The target is an Hcp1 family type VI secretion system effector from Alphaproteobacteria.

Target sequence: MAIYLKYDTIKGNVTAEGFKEWIELGSFQWGVGRGIGSAHGSEGVRESSEPSLSEVSVTKMLDKSSNDLLTAALHGKPVKAEIVFTRTKSGGGGVEEFLRYELSNTMTSGYSISSGGDRPSESLSLNFTKVMVKNSVAKLDNTGEPVSMTYDLSTAKNA

Starting minibinder sequence: GDDDDDPNDMYFNAALRDKGKWYFFQFRIRPSGRVDLFVMVDDDDEGLKASVKFDRKKKILDVRIEGYGDFRFKIDPRRYRLTFEAQ

Predicted complex (target, then binder):
Amino acid sequence: MAIYLKYDTIKGNVTAEGFKEWIELGSFQWGVGRGIGSAHGSEGVRESSEPSLSEVSVTKMLDKSSNDLLTAALHGKPVKAEIVFTRTKSGGGGVEEFLRYELSNTMTSGYSISSGGDRPSESLSLNFTKVMVKNSVAKLDNTGEPVSMTYDLSTAKNA
Amino acid sequence: GDDDDDPNDMYFNAALRDKGKWYFFQFRIRPSGRVDLFVMVDDDDEGLKASVKFDRKKKILDVRIEGYGDFRFKIDPRRYRLTFEAQ
Repeated sequence: MAIYLKYDTIKGNVTAEGFKEWIELGSFQWGVGRGIGSAHGSEGVRESSEPSLSEVSVTKMLDKSSNDLLTAALHGKPVKAEIVFTRTKSGGGGVEEFLRYELSNTMTSGYSISSGGDRPSESLSLNFTKVMVKNSVAKLDNTGEPVSMTYDLSTAKNA
Repeated sequence: GDDDDDPNDMYFNAALRDKGKWYFFQFRIRPSGRVDLFVMVDDDDEGLKASVKFDRKKKILDVRIEGYGDFRFKIDPRRYRLTFEAQ
């Protein structure tokens, strides 16, 4: 399993086929939630608030993308970012993408670097106005078909 | 939501590399506090036995993956963030 980031034109150290010069990630986190109200009285209608989406949080080891990512955190304009999760196919026969995030109007809202002894680790927070999530893991949805959804924060609706 | 709304319905994707292995987690934390868990270790998602406990007061998820180990996450429900706690 490997997780790759493409951040606009910023080049990283990845050499894998199909991901040349992407940025290799060491971790990924993203969350979403909403409040769900209880039904009241005779009406029985549930209320829900607008969804709240976290920024995407990632870590990576220091590589040739690091100076450009720091510049993006300080001065960058909104760009496209893509994060792709890959795995080896069951029973062999190559690799496949199983989860994809496409972030629109992405800005690096936080950047930090730390070293616990070896190669420095970098932490990035990615703010965005729209996210597309494509999930191709059959066991998650029991159908085997890719499932995608898009949420646009600028209009507060699924697009 | 409002103060009268019950706990959030929360969804998290997290992935981390630990001791040369990749761990991928999907959590859905329902308003009741029940947690749905999906886990992969490296490229293996078949035959894995995993359990999850959610301490709603401390906002801690404890995951046990048989044959691989225990994982603890802290939740910030205001920001919908998960933090992996080593150990």

All structures and binding outcomes here are computed predictions, not measurements.

## Mutant 1: A14G and L82R

Q: What's the predicted binding outcome of A14G with L82R in the starting binder?

A: A large reduction. Binder Ala14 grazes target Phe28 and Gln29, and binder Leu82 rests against that glutamine, but the mutant cannot be placed reliably. Glycine may loosen the first strand, or arginine may fit poorly. The starting design remains the template, the best design so far, from which each mutant is made.

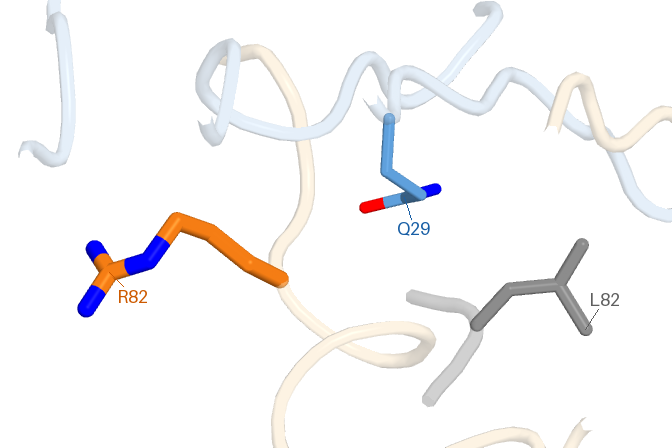
L82R overlaid on the template's pose near target Gln29, with the old side chain gray, the new one orange and the target blue. Dashes in these pictures mark polar contacts in a single prediction; only those that persist from model to model count as bonds in the text.

## Mutant 2: R79K

Q: Which label fits the prediction for R79K: beneficial, detrimental or neutral?

A: Neutral. Either positive side chain in this binder loop only brushes target Ser54, which may explain the tolerance. Binder Tyr80 loses its backbone hydrogen bond to target Gln29 at no evident cost. The template is unchanged.

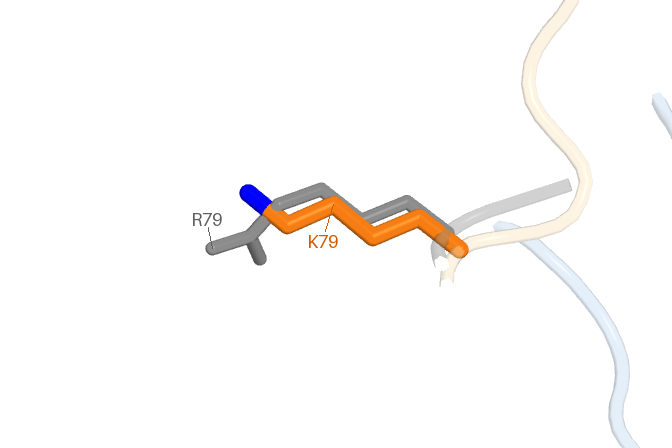
R79K, with no target residue close enough to be drawn.

## Mutant 3: N13L and L82Q

Q: Would you expect N13L with L82Q to destabilise the complex?

A: Yes, it is likely destabilised. Binder Leu13 keeps the backbone pairing with target Trp30 and meets target Phe28, but cannot make asparagine's hydrogen bond to target Tyr101. Binder Gln82 gives up leucine's packing against target Gln29, and the binder shifts. Either loss could matter, and neither replacement is kept.

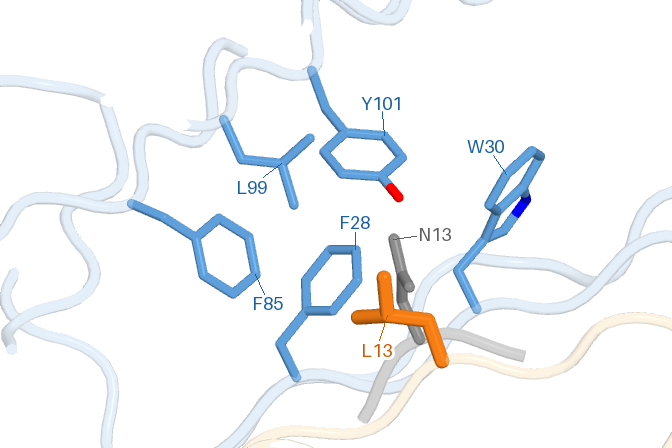
N13L among target Phe28, Trp30, Phe85, Leu99 and Tyr101.

## Mutant 4: M40I and D43E

Q: What's the modelled binding outcome of M40I with D43E?

A: A large reduction. In the template, Met40 lies against target Phe98, while Asp43 hydrogen-bonds to target Met1 and Thr88. The mutant has no dependable binding arrangement. The longer glutamate may overshoot those partners, or branched isoleucine may pack badly. Both are dropped.

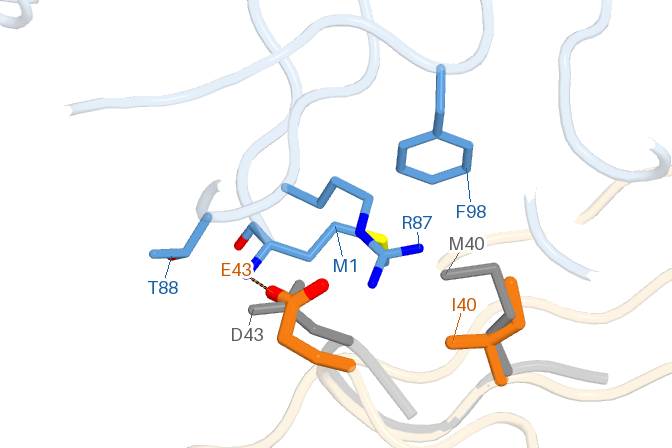
D43E and M40I with target Met1, Arg87, Thr88 and Phe98.

## Mutant 5: A15V

Q: Is A15V predicted to be beneficial, detrimental or neutral?

A: Strongly detrimental. Ala15, in the binder's first strand, pairs backbone to backbone with target Phe28. With valine, no convincing complex forms. The paired strands probably leave too little room for its extra methyl groups, and the template keeps alanine.

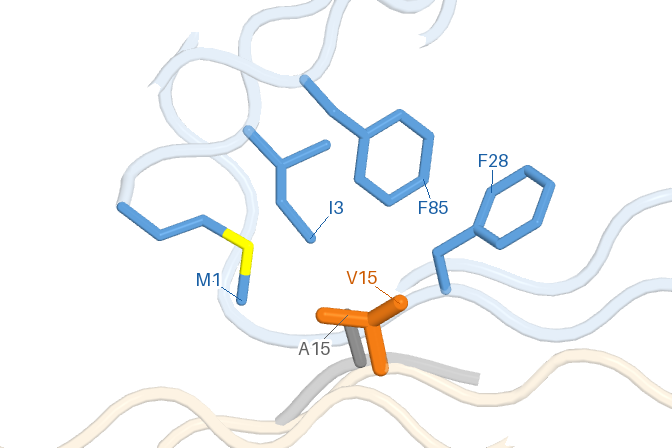
A15V beside target Met1, Ile3, Phe28 and Phe85.

## Mutant 6: A14K and F38Y

Q: Would you expect A14K with F38Y to destabilise the complex?

A: No, it is likely stabilised. Binder Lys14 is long enough to lie against target Gln29, which alanine hardly reaches. On the binder's third strand, Tyr38 contacts target Val137 and Lys139, whereas phenylalanine meets target Leu140. Either change in packing could supply the gain, and both replacements enter the template.

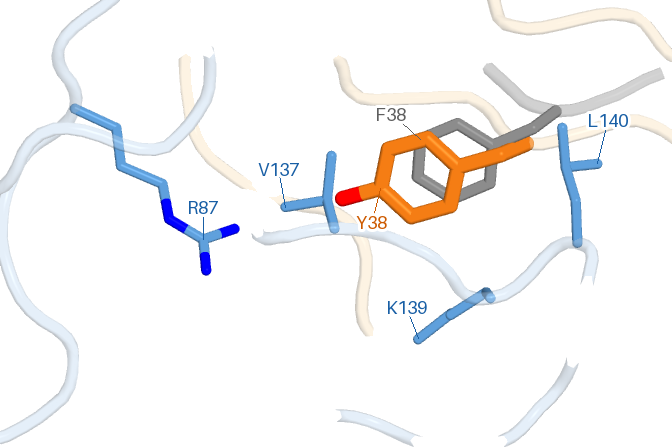
F38Y with target Arg87, Val137, Lys139 and Leu140.

## Mutant 7: Y80M

Q: What's the computed binding outcome of Y80M?

A: An improvement. Like tyrosine, methionine on the binder's seventh strand covers target Gly31, Val32 and Ser52, but it trades target Gly33 for Ser54. Binder Pro7 now meets that glycine, and binder Asn8 gains a hydrogen bond to the backbone of target Ile36. A flexible side chain may suit this patch of small residues better than a rigid ring. Met80 is carried forward.

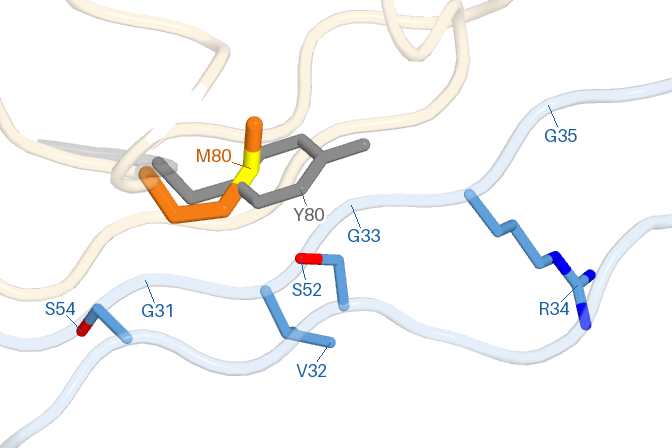
Y80M near target Gly31, Val32, Gly33, Ser52 and Ser54.

## Mutant 8: N8D

Q: Which label would you predict for N8D: beneficial, detrimental or neutral?

A: Detrimental, by a wide predicted margin. Asn8 begins the binder's first strand, hydrogen-bonding to the backbone of target Arg34 and Ile36 and touching target Gly35. Aspartate leaves the binder without a reliable placement. The two residues are similar in shape, so the negative charge is the likelier cause, perhaps through repulsion from nearby target Glu47. Asn8 stays.

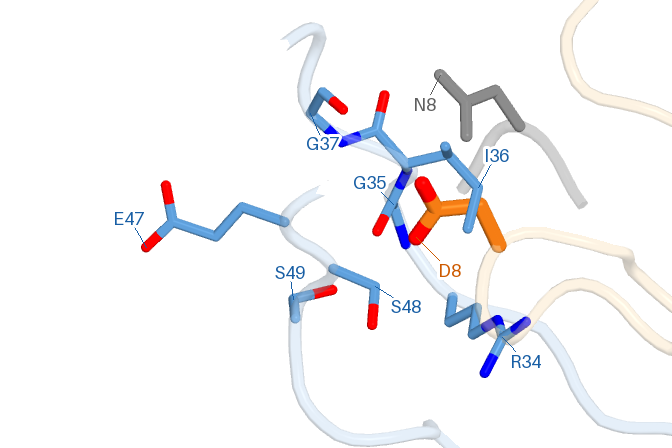
N8D overlaid on the template's pose near target Arg34, Gly35, Ile36 and Glu47.

## Mutant 9: D43H

Q: Would you expect D43H to destabilise the complex?

A: Yes, it is likely much less stable. From a binder loop, Asp43 hydrogen-bonds to target Met1 and Thr88 and sits against target Arg87. With histidine, no trustworthy arrangement emerges. A bulky, mostly neutral ring probably cannot stand in for a compact carboxylate in this polar site. The template retains Asp43.

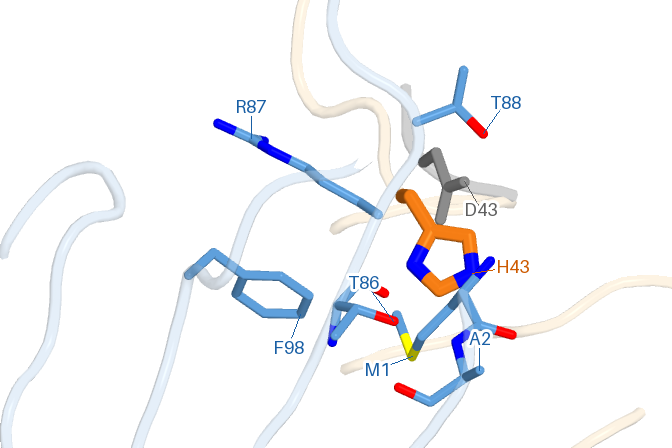
D43H overlaid on the template's pose near target Met1, Arg87, Thr88 and Phe98.

## Mutant 10: Q26A

Q: What does Q26A do to predicted binding?

A: It brings no meaningful shift. Gln26, on the binder's second strand, hydrogen-bonds to target Asn135, while alanine makes no lasting contact. Binder Pro7 and Asn8 also lose contacts. The glutamine's bond appears dispensable, perhaps because water serves as well. The replacement is not adopted.

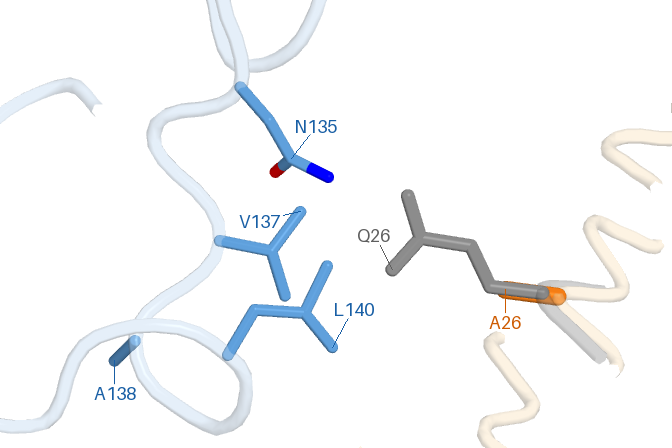
Q26A with target Asn135, Val137, Ala138 and Leu140.

## Mutant 11: D9N and A15L

Q: Is D9N with A15L expected to be beneficial, detrimental or neutral?

A: Strongly detrimental. Binder Asp9 and Ala15 pair with the backbone of target Arg34 and Phe28 respectively, and the mutant finds no clear position. Crowding by leucine would fit the result for A15V, although losing the aspartate's charge may contribute. Neither is kept.

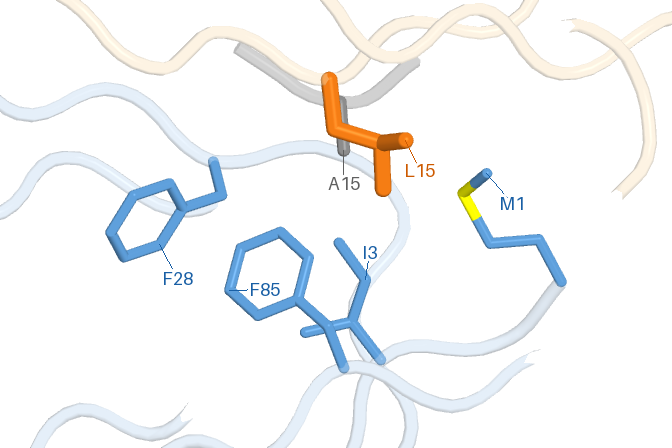
A15L beside target Met1, Ile3, Phe28 and Phe85.

## Mutant 12: L16F

Q: Would you expect L16F to destabilise the complex?

A: No, it is likely stabilised. In the binder's first strand, leucine skims target Ser27, and phenylalanine only skims target Gly26 and Ser27. Meanwhile, target Gln29 gains a hydrogen bond from binder Lys14 and loses one with the backbone of binder Met80. These contacts do not clearly explain the gain. Phe16 joins the template.

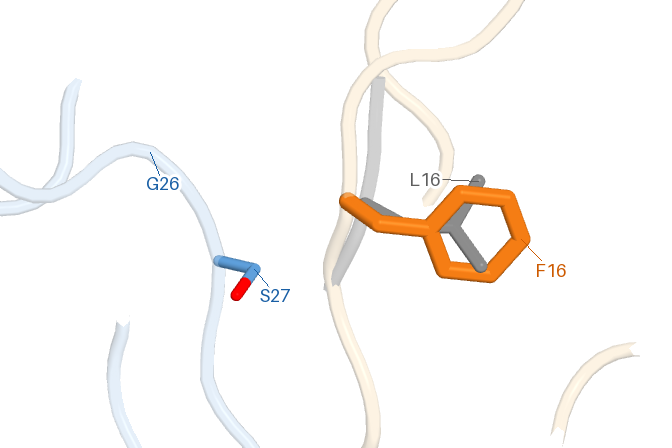
L16F beside target Gly26 and Ser27.

## Mutant 13: N8T

Q: What's the predicted binding outcome of N8T?

A: No meaningful shift. Binder Thr8 lightly touches target Arg34 and Gly35, without asparagine's hydrogen bonds. Those bonds therefore seem optional, which supports charge as the trouble with N8D. The template stays as it is.

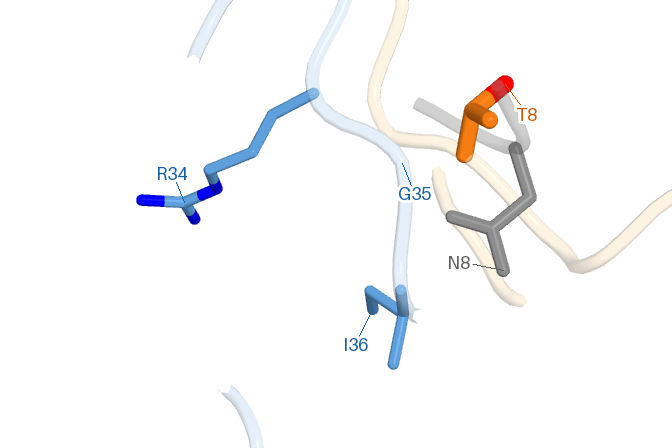
N8T with target Arg34, Gly35 and Ile36.

## Mutant 14: E46S and L82S

Q: Which label fits the prediction for E46S with L82S: beneficial, detrimental or neutral?

A: Detrimental. Binder loop position 46 has no persistent target contact in either template or mutant. Binder Leu82 makes a backbone hydrogen bond to target Gln29, which serine scarcely reaches, and binder Lys14 loses its bond to the same glutamine. This points to position 82, though the paired replacements leave the cause uncertain. Both are dropped.

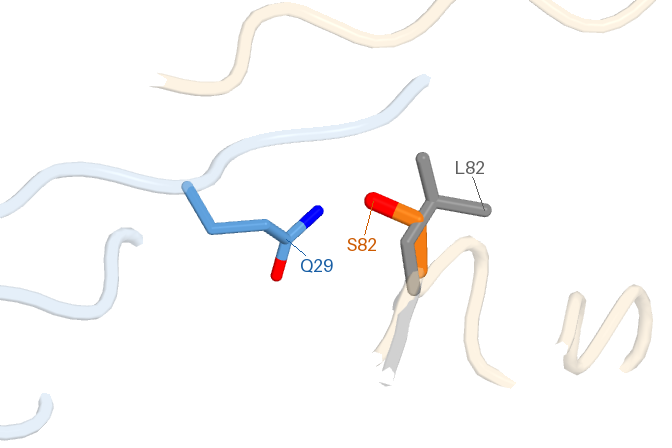
L82S beside target Gln29.

## Mutant 15: N8Q

Q: Would you expect N8Q to destabilise the complex?

A: No, stability likely stays about the same. The longer amide of binder Gln8 just brushes target Arg34 and Ile36, where asparagine hydrogen-bonds, and binder Pro7 loses its packing. Again, an uncharged polar residue seems tolerated. The template keeps Asn8.

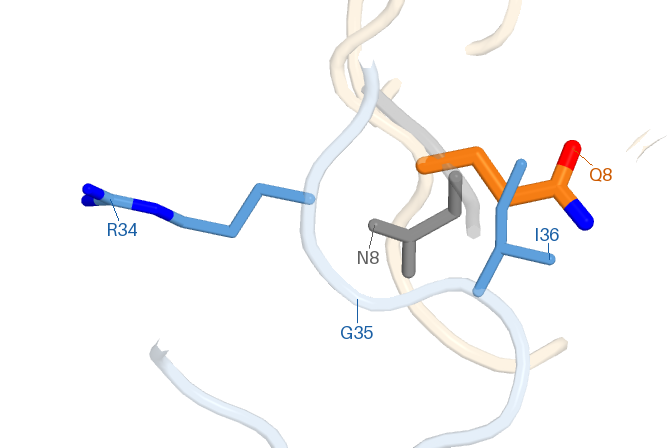
N8Q with target Arg34, Gly35 and Ile36.

## What this target wants

The best design carries A14K, L16F, F38Y and Y80M. It is predicted to bind far better than the start, with a confidently modelled interface.

Final sequence: GDDDDDPNDMYFNKAFRDKGKWYFFQFRIRPSGRVDLYVMVDDDDEGLKASVKFDRKKKILDVRIEGYGDFRFKIDPRRMRLTFEAQ

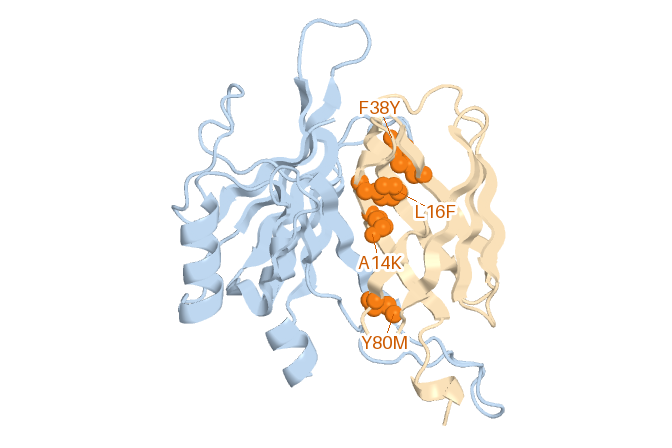
The final complex, with the target pale blue, the binder pale orange and side chains that differ from the start as orange spheres.

The predictions favor a binder strand whose Asp9, Tyr11, Asn13 and Ala15 pair with the backbone of target Arg34, Val32, Trp30 and Phe28. Alongside it, binder Trp22, Phe24 and Met40 cover a hydrophobic patch including target Met1, Ile3, Phe85 and Phe98, while the short, acidic binder Asp43 bonds to target Met1 and Thr88.

Elsewhere on the binder, they favor flexible methionine at 80, phenylalanine at 16, and lysine at 14 together with tyrosine at 38. They argue against enlarging Ala15, putting a negative charge at 8 or replacing Asp43 with something bigger. Leu82 also looks worth keeping near target Gln29, although every mutant that loses it carries a second replacement.